Substitutions in an antibody Fv against the C-terminal region of TonB

The target is the TonB protein C-terminal region from Chryseobacterium: MKNFIIFLGIFLNITTFGQQKEVKNENPKSISEVPNLAELRTKMKLDDVVTQADTAPEFPGGMEAFYRTFGEKMDVIEEKSRKINVRVYFIVEKNGFVRYVTALGENKKHLQAAETAIRRMFVRWKPAMINNEPVRFLYTFPLALKKY

The starting Fv, with VH and VL each numbered sequentially: VH: DVQLQESGPSLVKPSQTLSLTCSVTGDSSFIIGWSWIRKFPGNRLEYMGYVFITGSTDYNPSLKSRISITRDTSKNQYYLDLNSVTTEDTATYYCANSNFYYWGQGTLVTVSA VL: DIVLTQSPATLSVTPGNSVSLSCRASQSVFISLHWYQQKSHESPRLLIKFVSTSVSGIPSRFSGSGSGTDFTLSINSVETEDFGMYFCQQTQSYPFTFGGGTKLEIK

All structures and outcomes here are computed predictions, and none has been checked by experiment.

What happens when VH Ser56 to Leu is combined with VH Asp58 to Asn?

Prediction: The variant scores far below the starting design, which remains the working design. Ser56 lay against target Tyr67, while Asp58 touched target Glu64 and formed a salt bridge with target Arg68. The variant cannot be placed reliably on the target, and either substitution could be responsible.

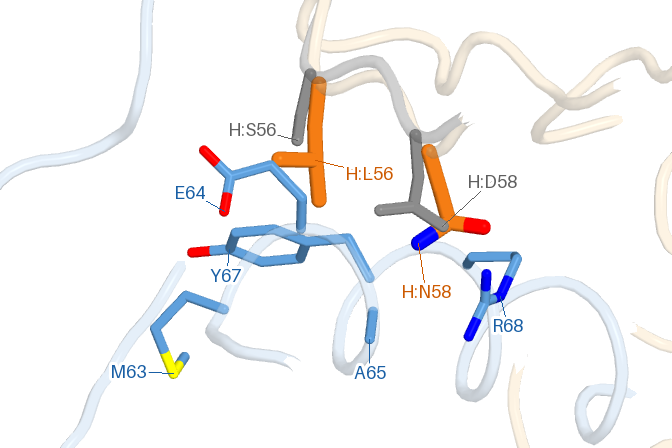
VH Ser56 to Leu and Asp58 to Asn, overlaid on the earlier pose near target Glu64, Tyr67 and Arg68, with old side chains gray, new ones orange and target residues blue. Throughout, dashed lines are the polar contacts of just the one model drawn; the text goes by what most predictions agree on, which may be fewer bonds.

How does VH Thr54 to Arg fare?

Prediction: It is expected to hurt badly and is dropped. This CDR-H2 threonine only grazed target Val23 and Pro142, and no dependable complex emerges with arginine. Such faint contacts do not explain the loss.

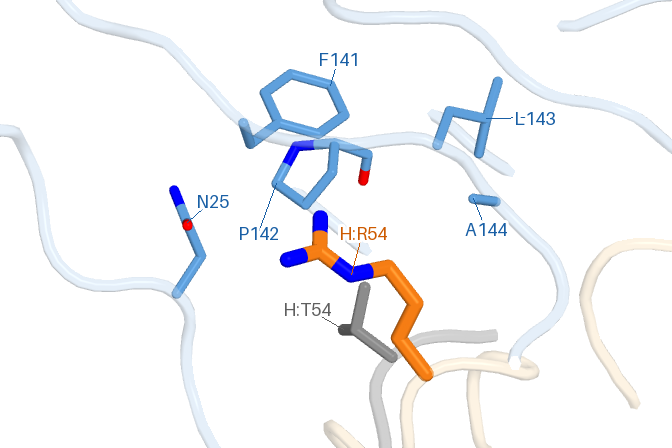
VH Thr54 to Arg, overlaid on the earlier pose near target Asn25 and Pro142.

What does VH Tyr50 to Val do?

Prediction: It is predicted to be very damaging, so tyrosine stays. Its ring rested against target Arg68, whereas the valine variant has no clear binding position. A short, branched side chain probably cannot supply the broad surface that arginine lies against.

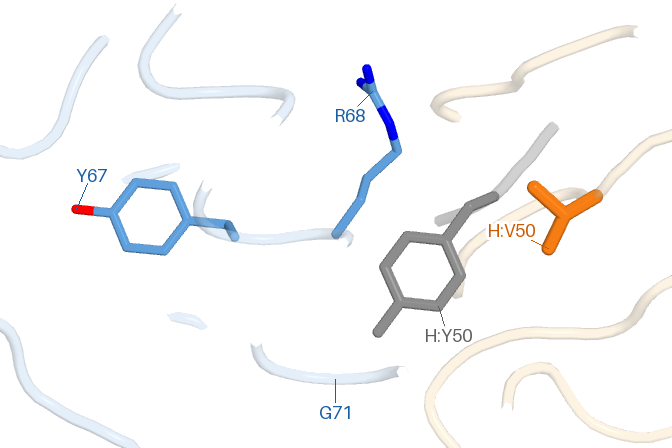
VH Tyr50 to Val beside target Tyr67, Arg68 and Gly71.

What about VH Ile32 to Asp, in CDR-H1?

Prediction: This scores far below the working design and is discarded. Isoleucine sat against target Phe70, Gly71, Met74 and Leu143. With aspartate the placement becomes uncertain, plausibly because burying a charge in this nonpolar patch strips away its water without offering a partner.

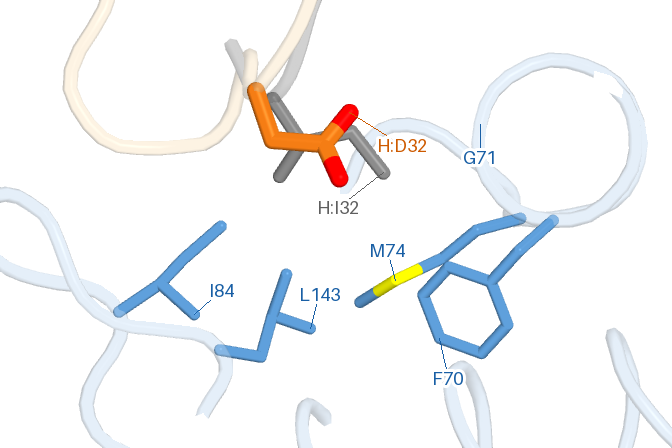
VH Ile32 to Asp, overlaid on the earlier pose near target Phe70, Met74 and Leu143.

How does VH Ile32 to Leu fare together with VH Asp58 to Thr?

Prediction: The pair is predicted to improve binding, and both enter the working design. The Fv shifts, and Leu32 retains only target Gly71 from the nonpolar patch. Thr58 hydrogen-bonds to target Arg68 in place of the salt bridge. VH Phe52 trades target Phe70 and Leu143 for Arg68, and VH Ser56 gains a hydrogen bond to target Glu64. Neither substitution can be credited alone.

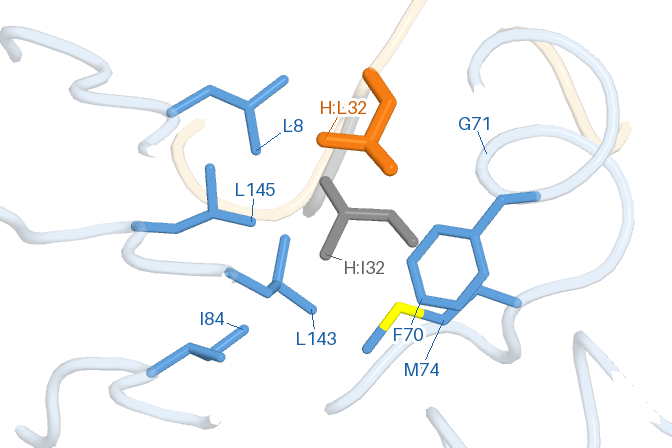
VH Ile32 to Leu beside target Phe70, Gly71 and Met74.

What follows from VH Tyr101 to Lys, in CDR-H3?

Prediction: It scores far above the working design and is carried forward. Tyrosine leaned on target Val76, while lysine just reaches target Glu78. The Fv moves again, bringing VH Phe30 against target Lys83, VH Leu32 against target Phe70, and VH Ser56 from target Glu64 to Arg68. Attraction to the acidic loop and this resettling may both contribute.

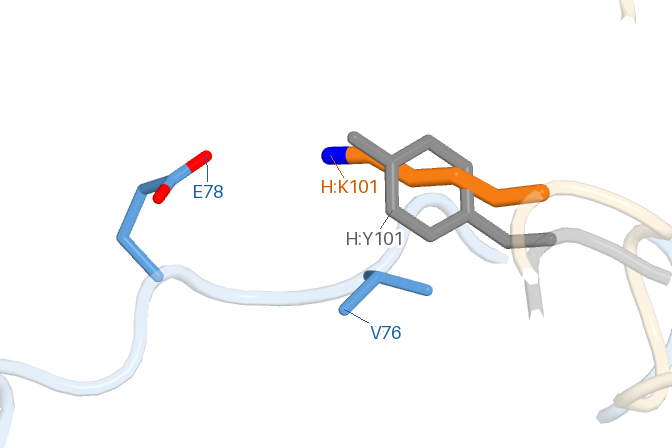
VH Tyr101 to Lys beside target Val76 and Glu78.

What if VH Tyr50 to Trp accompanies VH Phe52 to Met?

Prediction: The pair is predicted to impair binding and is not kept. Trp50 still meets target Arg68 but lacks tyrosine's hydrogen bond to that residue's backbone and its contact with target Glu72. Met52 touches target Tyr67 and Arg68 as phenylalanine did, while VH Ser56 lets go of Arg68. The missing hydroxyl may matter, though the two effects cannot be separated.

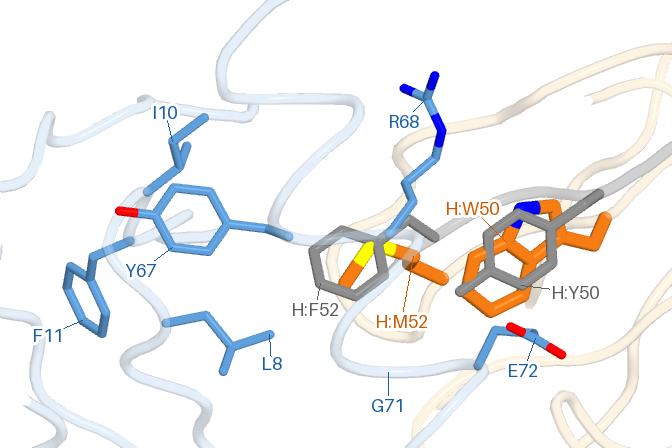
VH Tyr50 to Trp and Phe52 to Met beside target Tyr67, Arg68 and Glu72.

What is the effect of VH Ile53 to Leu?

Prediction: It is predicted to be tolerated, with essentially no change, and isoleucine stays. Isoleucine touched target Leu8, and leucine finds no lasting partner, suggesting that this contact contributes little.

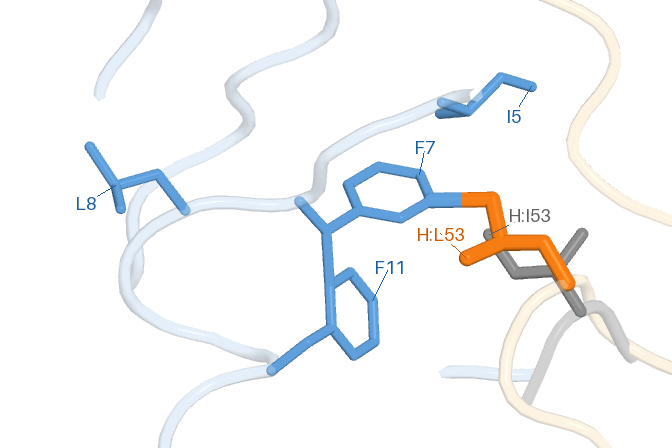
VH Ile53 to Leu near target Leu8 and Phe11.

How does VH Ser98 to Tyr turn out?

Prediction: It is expected to hurt greatly and is set aside. This CDR-H3 serine hydrogen-bonded to the backbone of target Gly71. Tyrosine instead presses against target Gly71 and Glu72, and VH Tyr50 loses its own contact with Glu72. Glycine lets a binder approach the helix closely, which probably suits a small hydrogen-bonding side chain better than a ring.

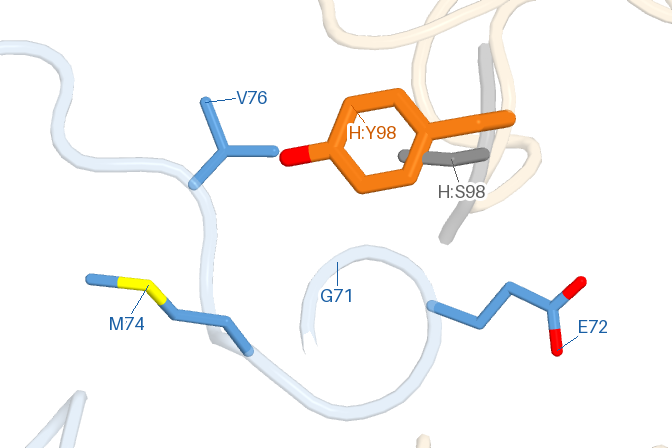
VH Ser98 to Tyr beside target Gly71 and Glu72.

And VH Tyr102 to Phe?

Prediction: The variant scores about level with the working design, which keeps tyrosine. Either ring rests on target Val76, so the hydroxyl appears dispensable here.

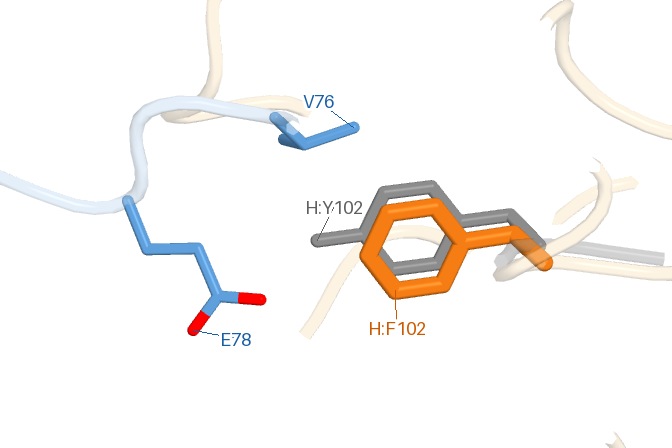
VH Tyr102 to Phe beside target Val76 and Glu78.

What does VH Thr54 to His bring?

Prediction: It is predicted to be very damaging and is dropped. Threonine has no persistent target contact in the working design, and histidine only brushes target Ile10 and Glu22. The harm may be indirect, since the losses elsewhere include the hydrogen bond from VH Ser98 to target Gly71.

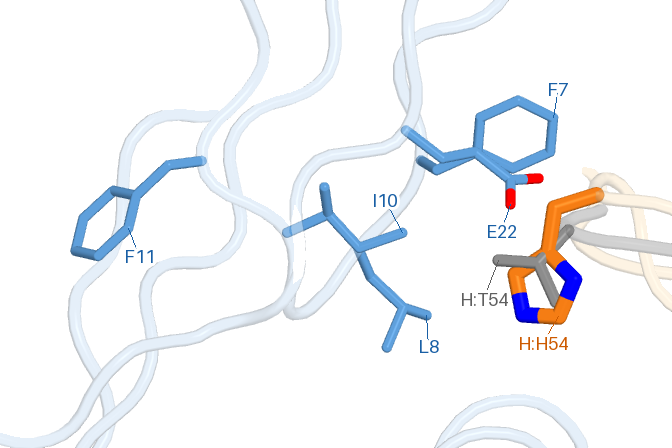
VH Thr54 to His near target Ile10 and Glu22.

What about VH Thr54 to Val?

Prediction: It scores below the working design, so threonine remains. Valine gains a contact with target Phe11, but nearby VH Ser56 loses its hydrogen bond and packing with target Arg68. Valine is about the size of threonine, so bulk alone cannot explain this position; threonine may support the shape of the loop.

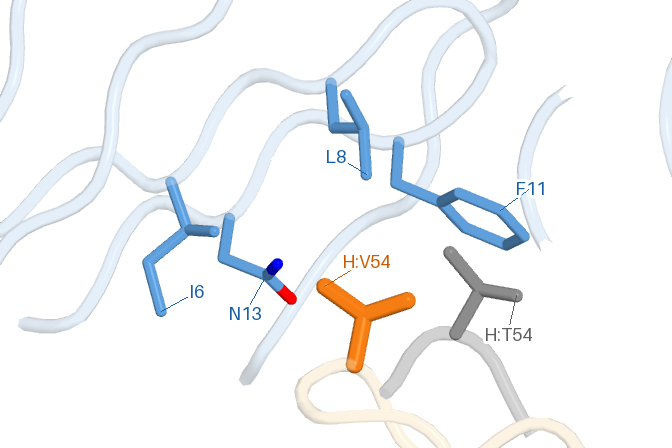
VH Thr54 to Val near target Leu8 and Phe11.

What happens with VL Thr53 to Glu, in CDR-L2?

Prediction: It is predicted to be advantageous and joins the working design. Where threonine had no regular partner, glutamate forms a salt bridge with target Arg120, and VL Ile31 also settles against that arginine. These gains apparently outweigh repulsion from nearby target Asp75.

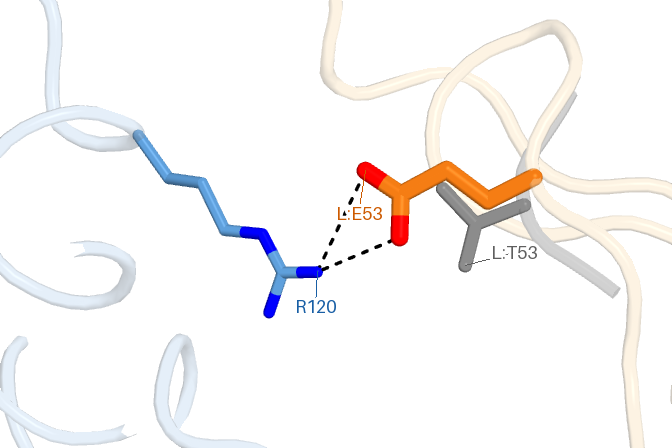
VL Thr53 to Glu beside target Arg120.

How does VH Leu32 to Ile fare alongside VL Tyr94 to Pro?

Prediction: The pair is predicted to impair binding severely, and neither is kept. Leucine lay against target Phe70, Gly71 and Met74; isoleucine keeps Gly71 but otherwise meets target Ile6 and Leu8. In CDR-L3, tyrosine both touched and hydrogen-bonded to target Glu72, whereas proline makes no lasting contact.

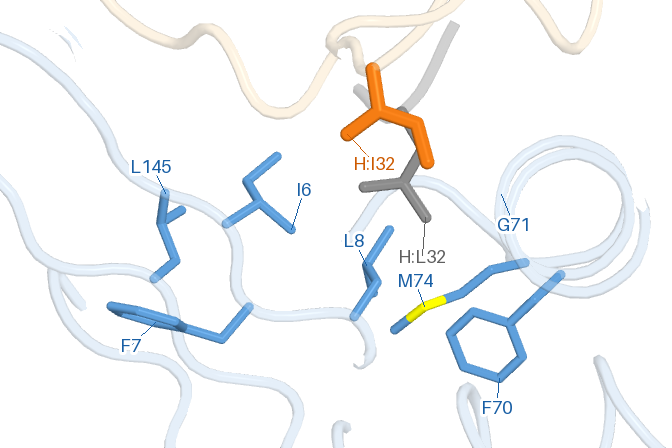
VH Leu32 to Ile near target Ile6, Leu8, Phe70 and Met74.

What if VH Leu32 to Ile is paired with VL Tyr94 to Arg?

Prediction: This scores below the working design and is not adopted. Ile32 touches target Ile6 and Gly71, again missing Phe70 and Met74. Arg94 replaces tyrosine's hydrogen bond to target Glu72 with a salt bridge, but sits near the positive target Arg68. With Ile32 common to both variants, arginine is less damaging than proline, perhaps because it still engages Glu72.

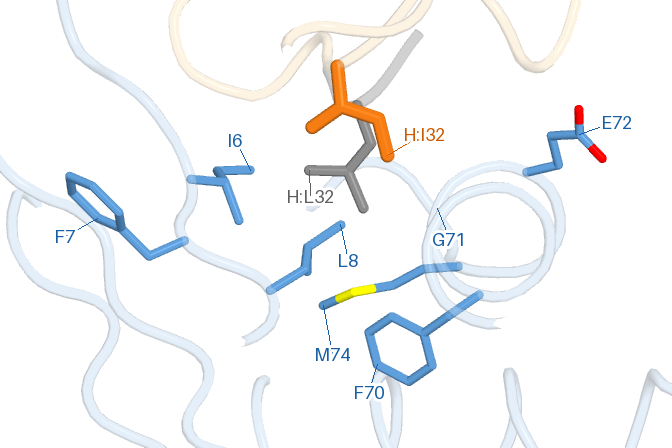
VH Leu32 to Ile near target Ile6, Phe70 and Gly71.

What comes of VH Leu32 to Ser?

Prediction: It is expected to hurt badly, and leucine stays. Serine gives up the packing against target Phe70, Gly71 and Met74, merely skimming Phe7, Gly71 and Glu72. The Fv shifts, and VH Phe30 leaves target Lys83, Ile84 and Leu145. Together with the aspartate result, this suggests that the position needs nonpolar bulk.

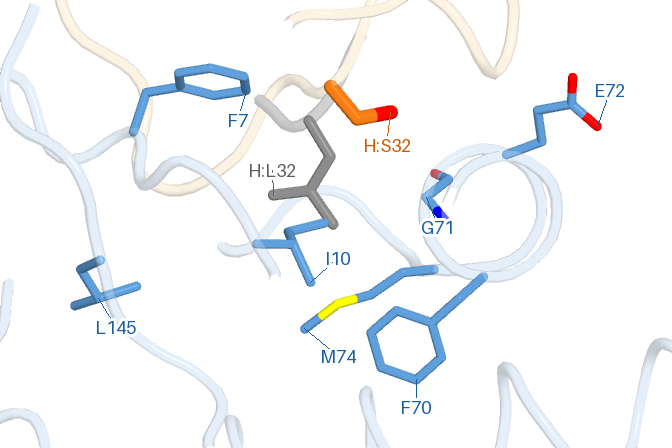
VH Leu32 to Ser near target Phe70, Gly71 and Met74.

The best design overall carries VH Ile32 to Leu, VH Asp58 to Thr, VH Tyr101 to Lys and VL Thr53 to Glu. It scores far above the start, with a confidently modelled interface.

Its sequence is: VH: DVQLQESGPSLVKPSQTLSLTCSVTGDSSFILGWSWIRKFPGNRLEYMGYVFITGSTTYNPSLKSRISITRDTSKNQYYLDLNSVTTEDTATYYCANSNFKYWGQGTLVTVSA VL: DIVLTQSPATLSVTPGNSVSLSCRASQSVFISLHWYQQKSHESPRLLIKFVSESVSGIPSRFSGSGSGTDFTLSINSVETEDFGMYFCQQTQSYPFTFGGGTKLEIK

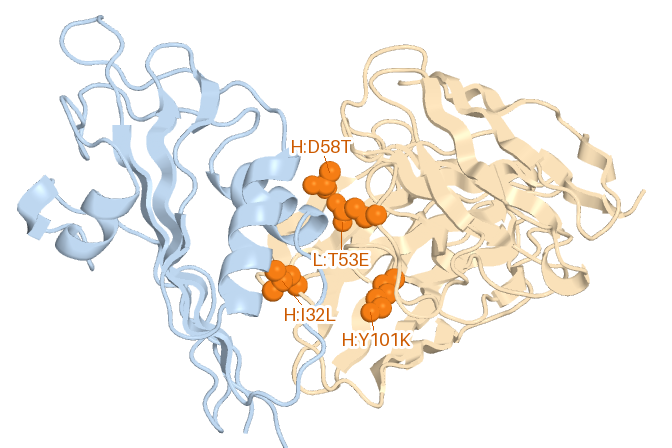
The final complex, with the target pale blue, the binder pale orange and the substituted side chains as orange spheres.

What does this target want from a binder?

The predictions favor a close fit along the target helix from Tyr67 to Lys73. They prefer a sizeable nonpolar side chain at VH position 32, against target Phe70, Gly71 and Met74, and a small hydrogen-bond donor at VH position 98 for the Gly71 backbone. VH Tyr50, Ser56 and Thr58 hydrogen-bond to target Arg68, while the rings of VH Tyr50, VL Tyr94 and VL Phe96 gather around target Glu72.

Beside this core they favor complementary charges: in the final model, VH Lys101 pairs with target Glu78 and VL Glu53 with target Arg120. VH Phe30 and VL Phe30 add packing around target Ile84 and Phe122 respectively, although neither was varied.

The predictions disfavor aspartate or serine at VH position 32, a short side chain at VH 50, a bulky ring at VH 98 and proline at VL 94. They also favor leaving VH Thr54 alone, since every replacement tried scores lower even though it hardly meets the target.